# Design review: nanobody substitutions against a RelE/StbE toxin

The target is the bacterial RelE/StbE replicon stabilization toxin.

Target sequence: MTWTVEWDDRARRELRQLDQQVQRDVLKYFSGRIATGKDPRSFGKPLQHELQGLWRYRIGNYRAICHIDNDHLVVLVVAIGHRRQVYQ

Starting nanobody, numbered sequentially along the chain: QVQLVESGGGSVQAGGSLRLSCAASGVTDRILYMGWFRQAPGKQREFVAAILRVGGITYYADSVKGRFTITRDNAKNTMYLQMDSLKPEDTAVYYCNALLADRGADATNYWGQGTQVTVSS

All structures and outcomes here are computed predictions, and no binding was measured.

## 1. Tyr33 to Ala

The binder's Tyr33, in CDR1, hydrogen-bonds to target Gln48 and rests against both Gln48 and Leu51. With Ala in its place, predicted affinity rises, and this candidate becomes the running best.

Ala33 only grazes Leu51. The lost contacts do not explain the gain, though the ring may have been too bulky for this spot.

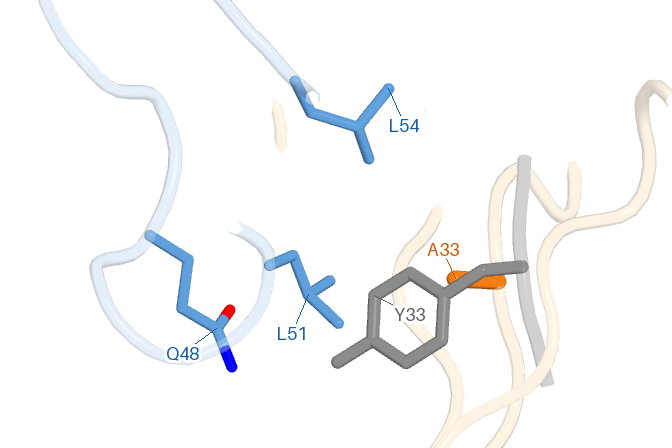
Tyr33 to Ala, with the old side chain in gray, the new one in orange, and target Gln48, Leu51 and Leu54 in blue. Each close-up shows one of several predicted models, with close polar atoms joined by dashes; the description keeps to bonds found in a majority of the models.

## 2. Ala105 to Leu

Leu replaces Ala105 in CDR3, which sits against target Arg63, Ala79 and Ile80. Predicted affinity is essentially unchanged, so Ala stays.

Leu105 extends these contacts to target Ala64, Ile65 and Gly81. Its backbone hydrogen-bonds to target Arg56, which also gains a salt bridge with binder Asp106. The site apparently accommodates a larger hydrophobic group without rewarding it.

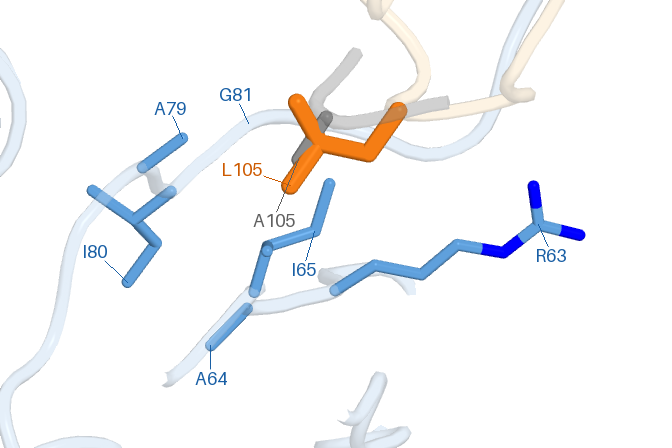
Ala105 to Leu, with target Arg63, Ala64, Ile65, Ala79, Ile80 and Gly81.

## 3. Tyr59 to Phe

In CDR2, Tyr59 lies against target Leu51 and hydrogen-bonds to the backbone of target Gly53. The candidate with Phe here is predicted to bind worse and is dropped.

Phe59 keeps the Leu51 contact but has no hydroxyl to offer Gly53, which suggests that this hydrogen bond matters.

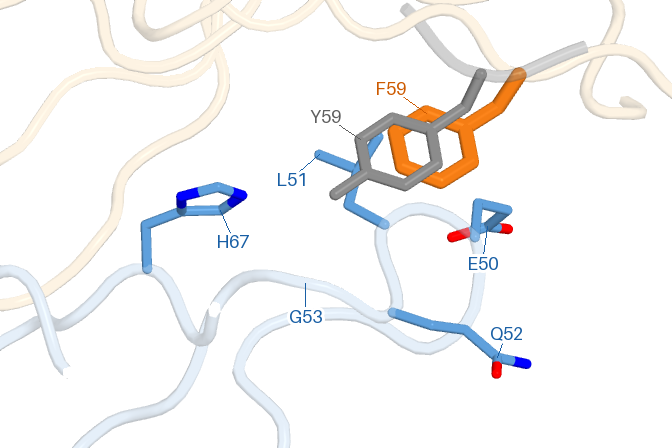
Tyr59 to Phe, near target Leu51, Gly53 and His67.

## 4. Gly104 to Asp

This substitution puts Asp at Gly104, a CDR3 residue whose backbone hydrogen-bonds to target Arg63. Predicted affinity falls, leaving the running best as it was.

Asp104 touches target Arg83, and binder Asp106 gains a salt bridge with target Arg56, but the backbone bond disappears. That loss may be the cost, especially as the new carboxylate finds no salt bridge of its own.

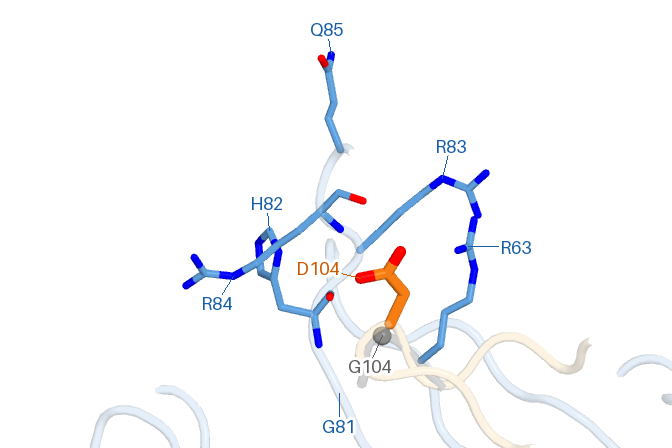
Gly104 to Asp, with target Arg63 and Gly81 through Gln85.

## 5. Ala50 to Met

Ala50 of CDR2, in faint contact with target Leu51, becomes Met. The result is predicted to bind worse and is not kept.

Met50 finds no stable partner. Binder Ile57 leaves target His67, while binder Tyr59 switches its hydrogen bond from target Gly53 to His67. The longer side chain probably displaces its neighbours.

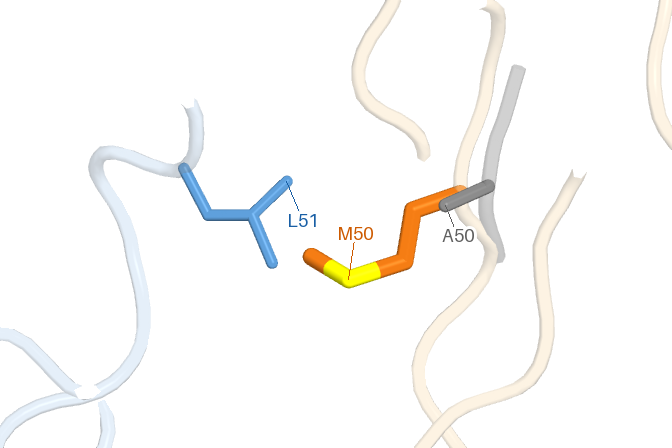
Ala50 to Met, beside target Leu51.

## 6. Asn109 to Phe

Asn109 in CDR3 hydrogen-bonds to target Gln48. When it becomes Phe, predicted affinity falls, so Asn remains.

The ring leans on Gln48 but cannot replace the hydrogen bond. A polar partner seems to suit that glutamine better at this position.

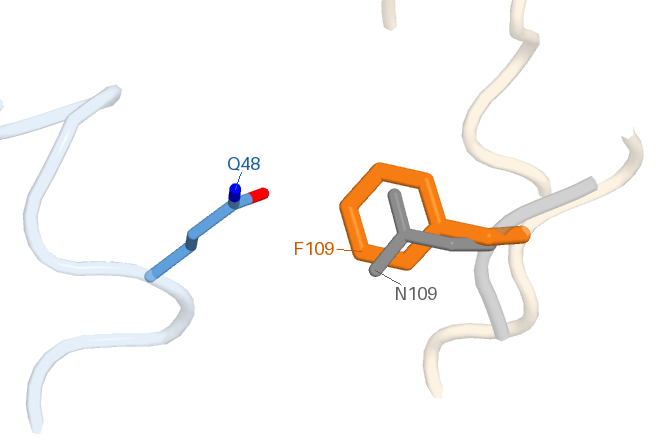
Asn109 to Phe, beside target Gln48.

## 7. Asp106 to Arg

Arg reverses the charge of CDR3 Asp106, which touches target Arg63 in the running best, without the salt bridge it had at the start. This candidate is predicted to bind better, and Arg106 is carried forward with Ala33.

Arg106 only brushes Arg63. Elsewhere, binder Arg30 takes over from binder Arg53 in a salt bridge with target Asp8. The local contacts do not account for the gain, since neighbouring arginines would ordinarily repel.

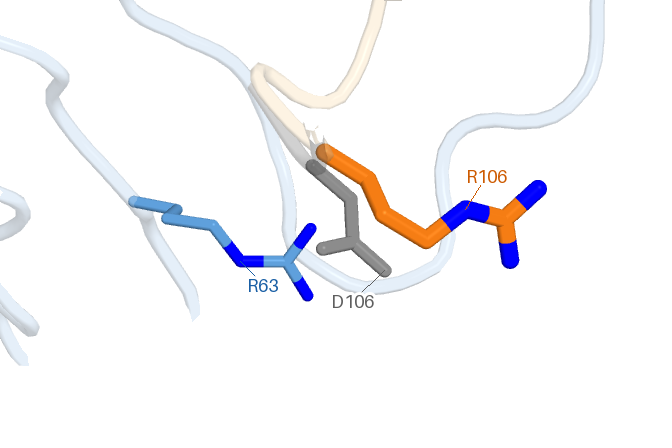
Asp106 to Arg, beside target Arg63.

## 8. Gly104 to Ile

The binder's Gly104, still bonded through its backbone to target Arg63, is changed to Ile. Predicted affinity falls, and the substitution is set aside.

Ile104 meets target His82 but gives up the backbone bond, as Asp did, and target Asp8 returns from binder Arg30 to Arg53. The branched side chain may hold the loop in a less suitable shape.

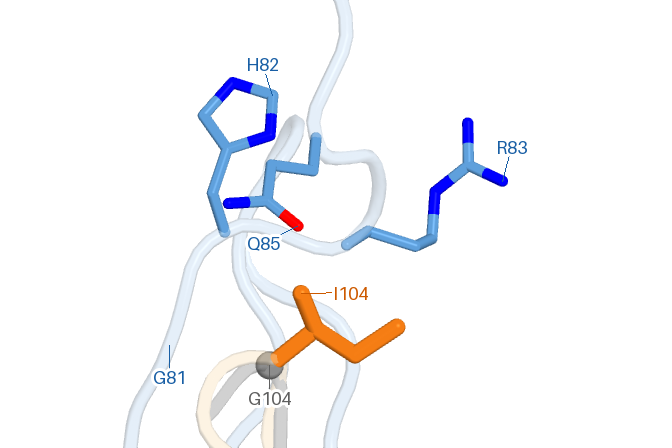
Gly104 to Ile, with target Gly81, His82, Arg83 and Gln85.

## 9. Ala101 to Gly

Ala101 in CDR3 lightly touches target Ile65 and Ala79. Trimmed to Gly, it yields a candidate predicted to bind worse, so Ala is retained.

Gly101 makes no lasting contact, binder Gly104 loses its bond to target Arg63, and contacts around target Asp8 and Arg10 rearrange. The methyl group plausibly steadies a loop that glycine leaves too flexible.

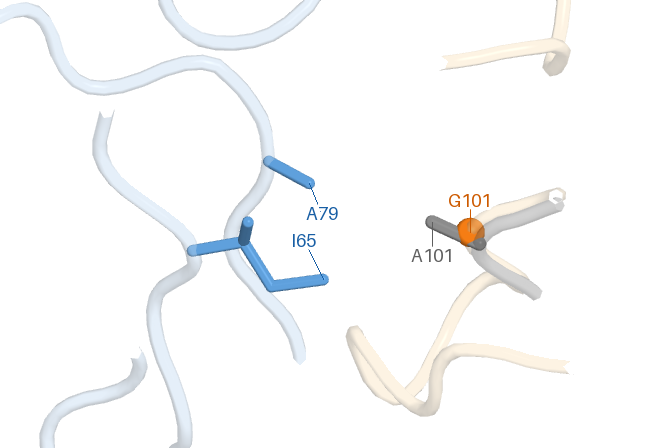
Ala101 to Gly, near target Ile65 and Ala79.

## 10. Ala105 to Lys

Lys replaces binder Ala105, now nestled against target Arg63, Ile65, Ala79 and Ile80. Predicted affinity falls sharply, and the running best stands.

Lys105 touches Arg63, Ile80 and Gly81 but loses Ile65 and Ala79, while binder Arg30 parts from target Asp8 and Arg10. Because Leu was tolerated, the likelier problem is charge rather than size: this patch is largely hydrophobic and bordered by an arginine.

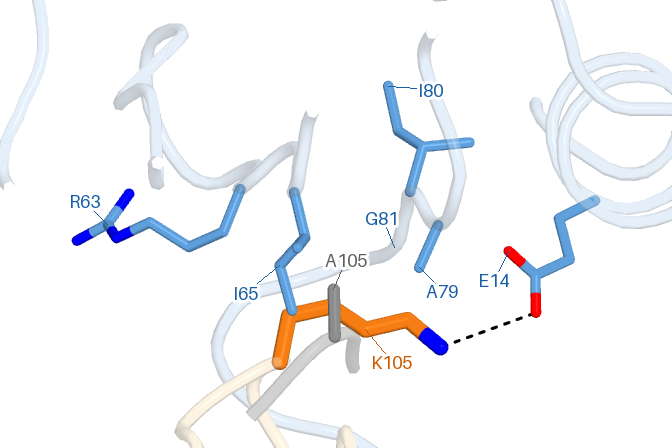
Ala105 to Lys, with target Arg63, Ile65, Ala79, Ile80 and Gly81.

## 11. Ala50 to Pro

Binder Ala50, which just reaches target Leu51, becomes Pro. This candidate is predicted to bind worse and goes no further.

Pro50 skims target Glu50 and Leu51. Among other shifts, binder Leu32 and Ala33 gain packing, but binder Leu52 and Ile57 lose target Leu54 and His67, respectively. Met also cost the Ile57 contact, suggesting that Ala helps keep CDR2 seated.

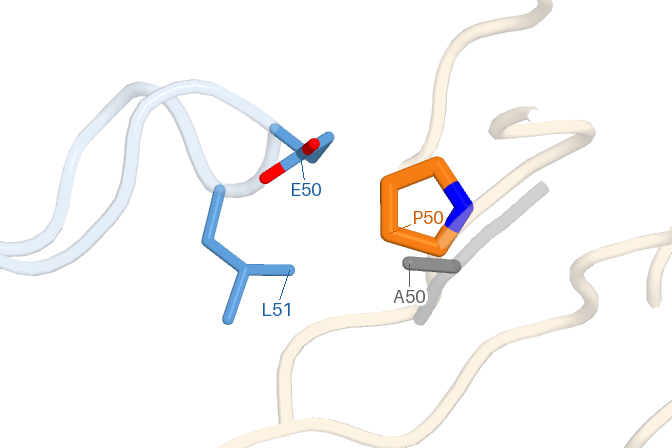
Ala50 to Pro, near target Glu50 and Leu51.

## 12. Leu52 to Val

Leu52 in CDR2 fits against target Leu51 and Leu54. On shortening it to Val, predicted affinity falls, so Leu stays.

Val52 has only a glancing contact with target His67, which binder Ile57 no longer holds, and target Asp8 swaps binder Arg30 for Arg53. Val is probably too short to reach the target's leucines.

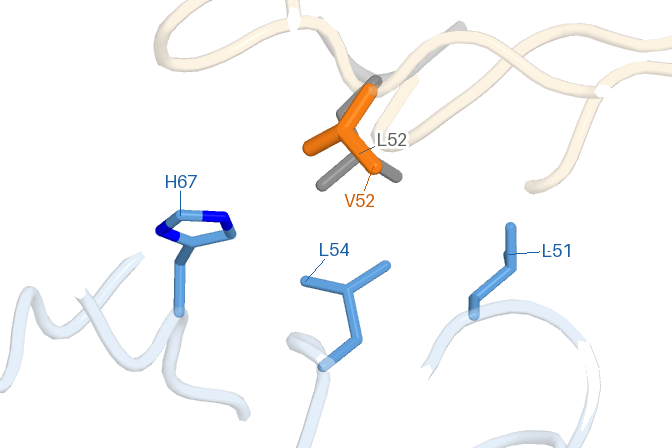
Leu52 to Val, with target Leu51, Leu54 and His67.

## 13. Gly104 to Asn

Asn replaces binder Gly104, whose contact is the backbone hydrogen bond to target Arg63. Predicted affinity rises, and Asn104 joins Ala33 and Arg106 in the running best.

Unlike Asp and Ile, Asn preserves that bond. It also hydrogen-bonds to the backbone of target His82 and Gln85 and lies against Arg83 and Tyr87, with binder Arg103 now reaching Tyr87 too. A neutral amide, able to both donate and accept hydrogen bonds, appears well matched to this target loop.

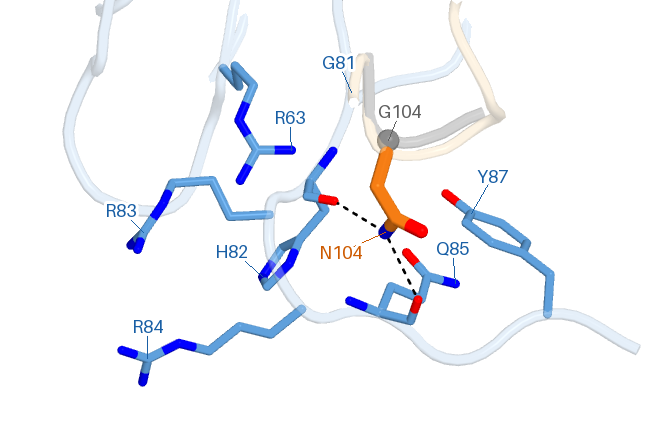
Gly104 to Asn, with target Arg63, His82, Arg83, Gln85 and Tyr87.

## 14. Asn104 to Thr

Binder Asn104, which links target Arg63 with the loop from His82 to Tyr87, is changed to Thr. The candidate is predicted to bind worse, and Asn is kept.

Thr104 retains the backbone bond, adds a hydrogen bond to Arg63, and touches His82, Arg83 and Gln85. However, the bonds to the target's backbone vanish, and neither Thr104 nor binder Arg103 holds Tyr87. Bonding to Arg63 therefore seems to be only part of what Asn provides.

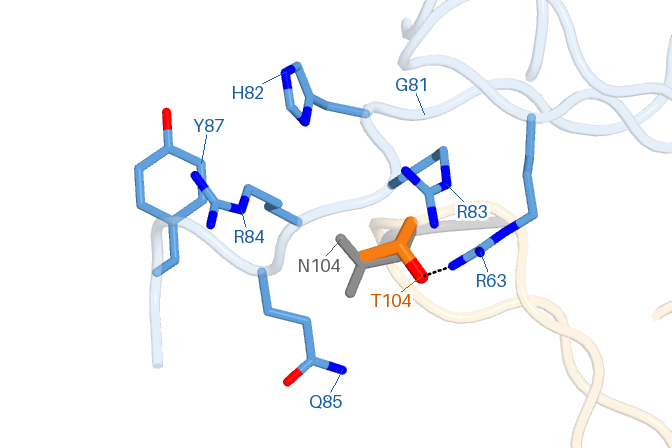
Asn104 to Thr, with target Arg63, His82, Arg83, Gln85 and Tyr87.

## 15. Arg106 to Ser

The binder's Arg106 sits near the like charge of target Arg63. With Ser substituted, the design is predicted to bind much worse, so Arg remains.

Ser106 scarcely meets Arg63, and binder Arg103 and Asn104 both lose target Tyr87. Arg has now outperformed both Asp and Ser, perhaps because its long side chain supports the shape of CDR3, although its direct contacts leave the reason unclear.

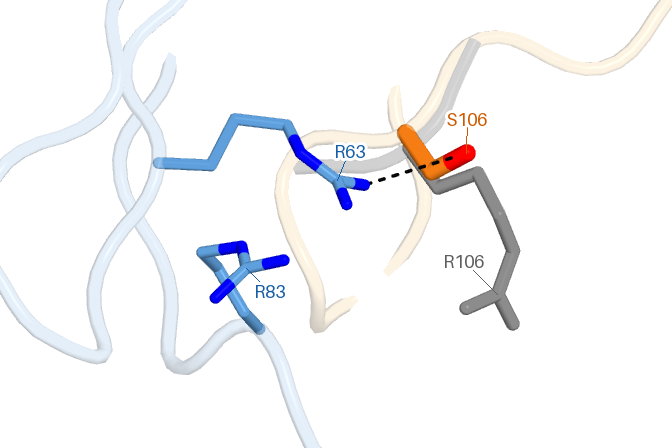
Arg106 to Ser, near target Arg63 and Arg83.

## 16. Ala33 to Leu

Leu replaces binder Ala33, which is in marginal contact with target Leu51. Predicted affinity falls, and the substitution is discarded.

Leu33 reaches target Gln52 and Leu54, but binder Ile57 comes away from target His67. Together with the result for Tyr, this suggests that bulk here hinders the fit of the surrounding interface.

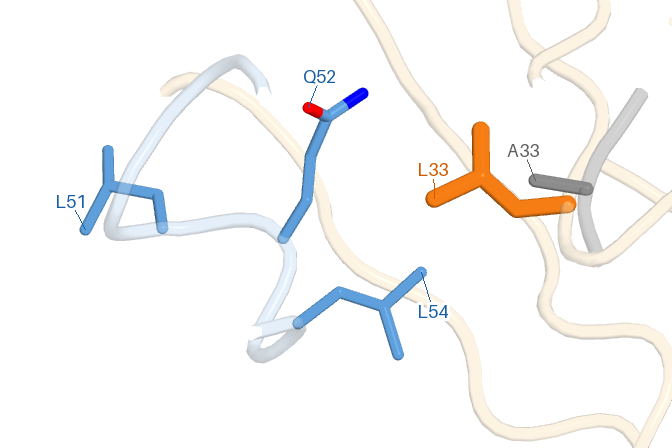
Ala33 to Leu, with target Leu51, Gln52 and Leu54.

## The final design

The best design overall combines Tyr33 to Ala, Gly104 to Asn and Asp106 to Arg. It is predicted to bind far better than the starting nanobody, and its interface is modelled with confidence.

Final sequence: QVQLVESGGGSVQAGGSLRLSCAASGVTDRILAMGWFRQAPGKQREFVAAILRVGGITYYADSVKGRFTITRDNAKNTMYLQMDSLKPEDTAVYYCNALLADRNARATNYWGQGTQVTVSS

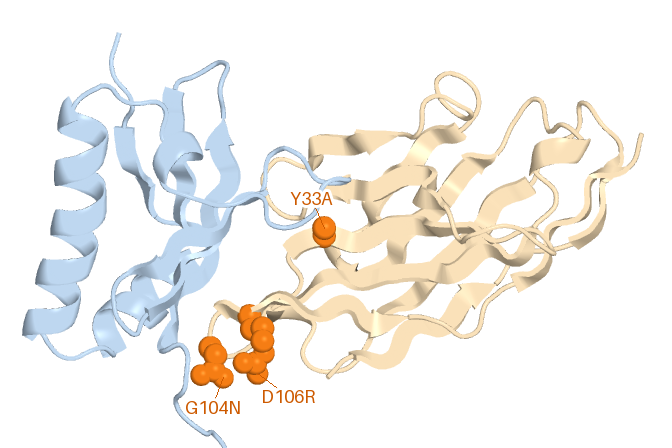
The final complex, with the target in pale blue, the binder in pale orange and the side chains that differ from the start as orange spheres.

## What this target wants from a binder

In CDR3, the predictions favor Asn104, which bonds to target Arg63 and the backbone of His82 and Gln85. Beside it they favor an uncharged, hydrophobic Ala or Leu at 105, against target Ala79 and Ile80, and Arg at 106 despite the nearby positive charge. Ala101 and polar Asn109 are worth keeping.

In CDR2, they favor the reach of Leu52 toward target Leu54 and the hydroxyl of Tyr59 for target Gly53. Small Ala is preferred at both 50 and CDR1 position 33.

The modelled interface also includes salt bridges from binder Arg30 and Arg53 to target Glu14 and Asp8, respectively, and packing by binder Leu32, Phe47, Val54, Ile57, Arg103 and Ala107. These positions were not varied, so their preferences are unknown.

The predictions argue against bulk at 33, Met or Pro at 50, shortening Leu52 and removing the hydroxyl of Tyr59. In CDR3 they disfavor Gly101, Lys105, Phe109, Asp or Ser at 106, and Asp, Ile or Thr in place of Asn104, with the steepest predicted losses coming from Lys105 and Ser106.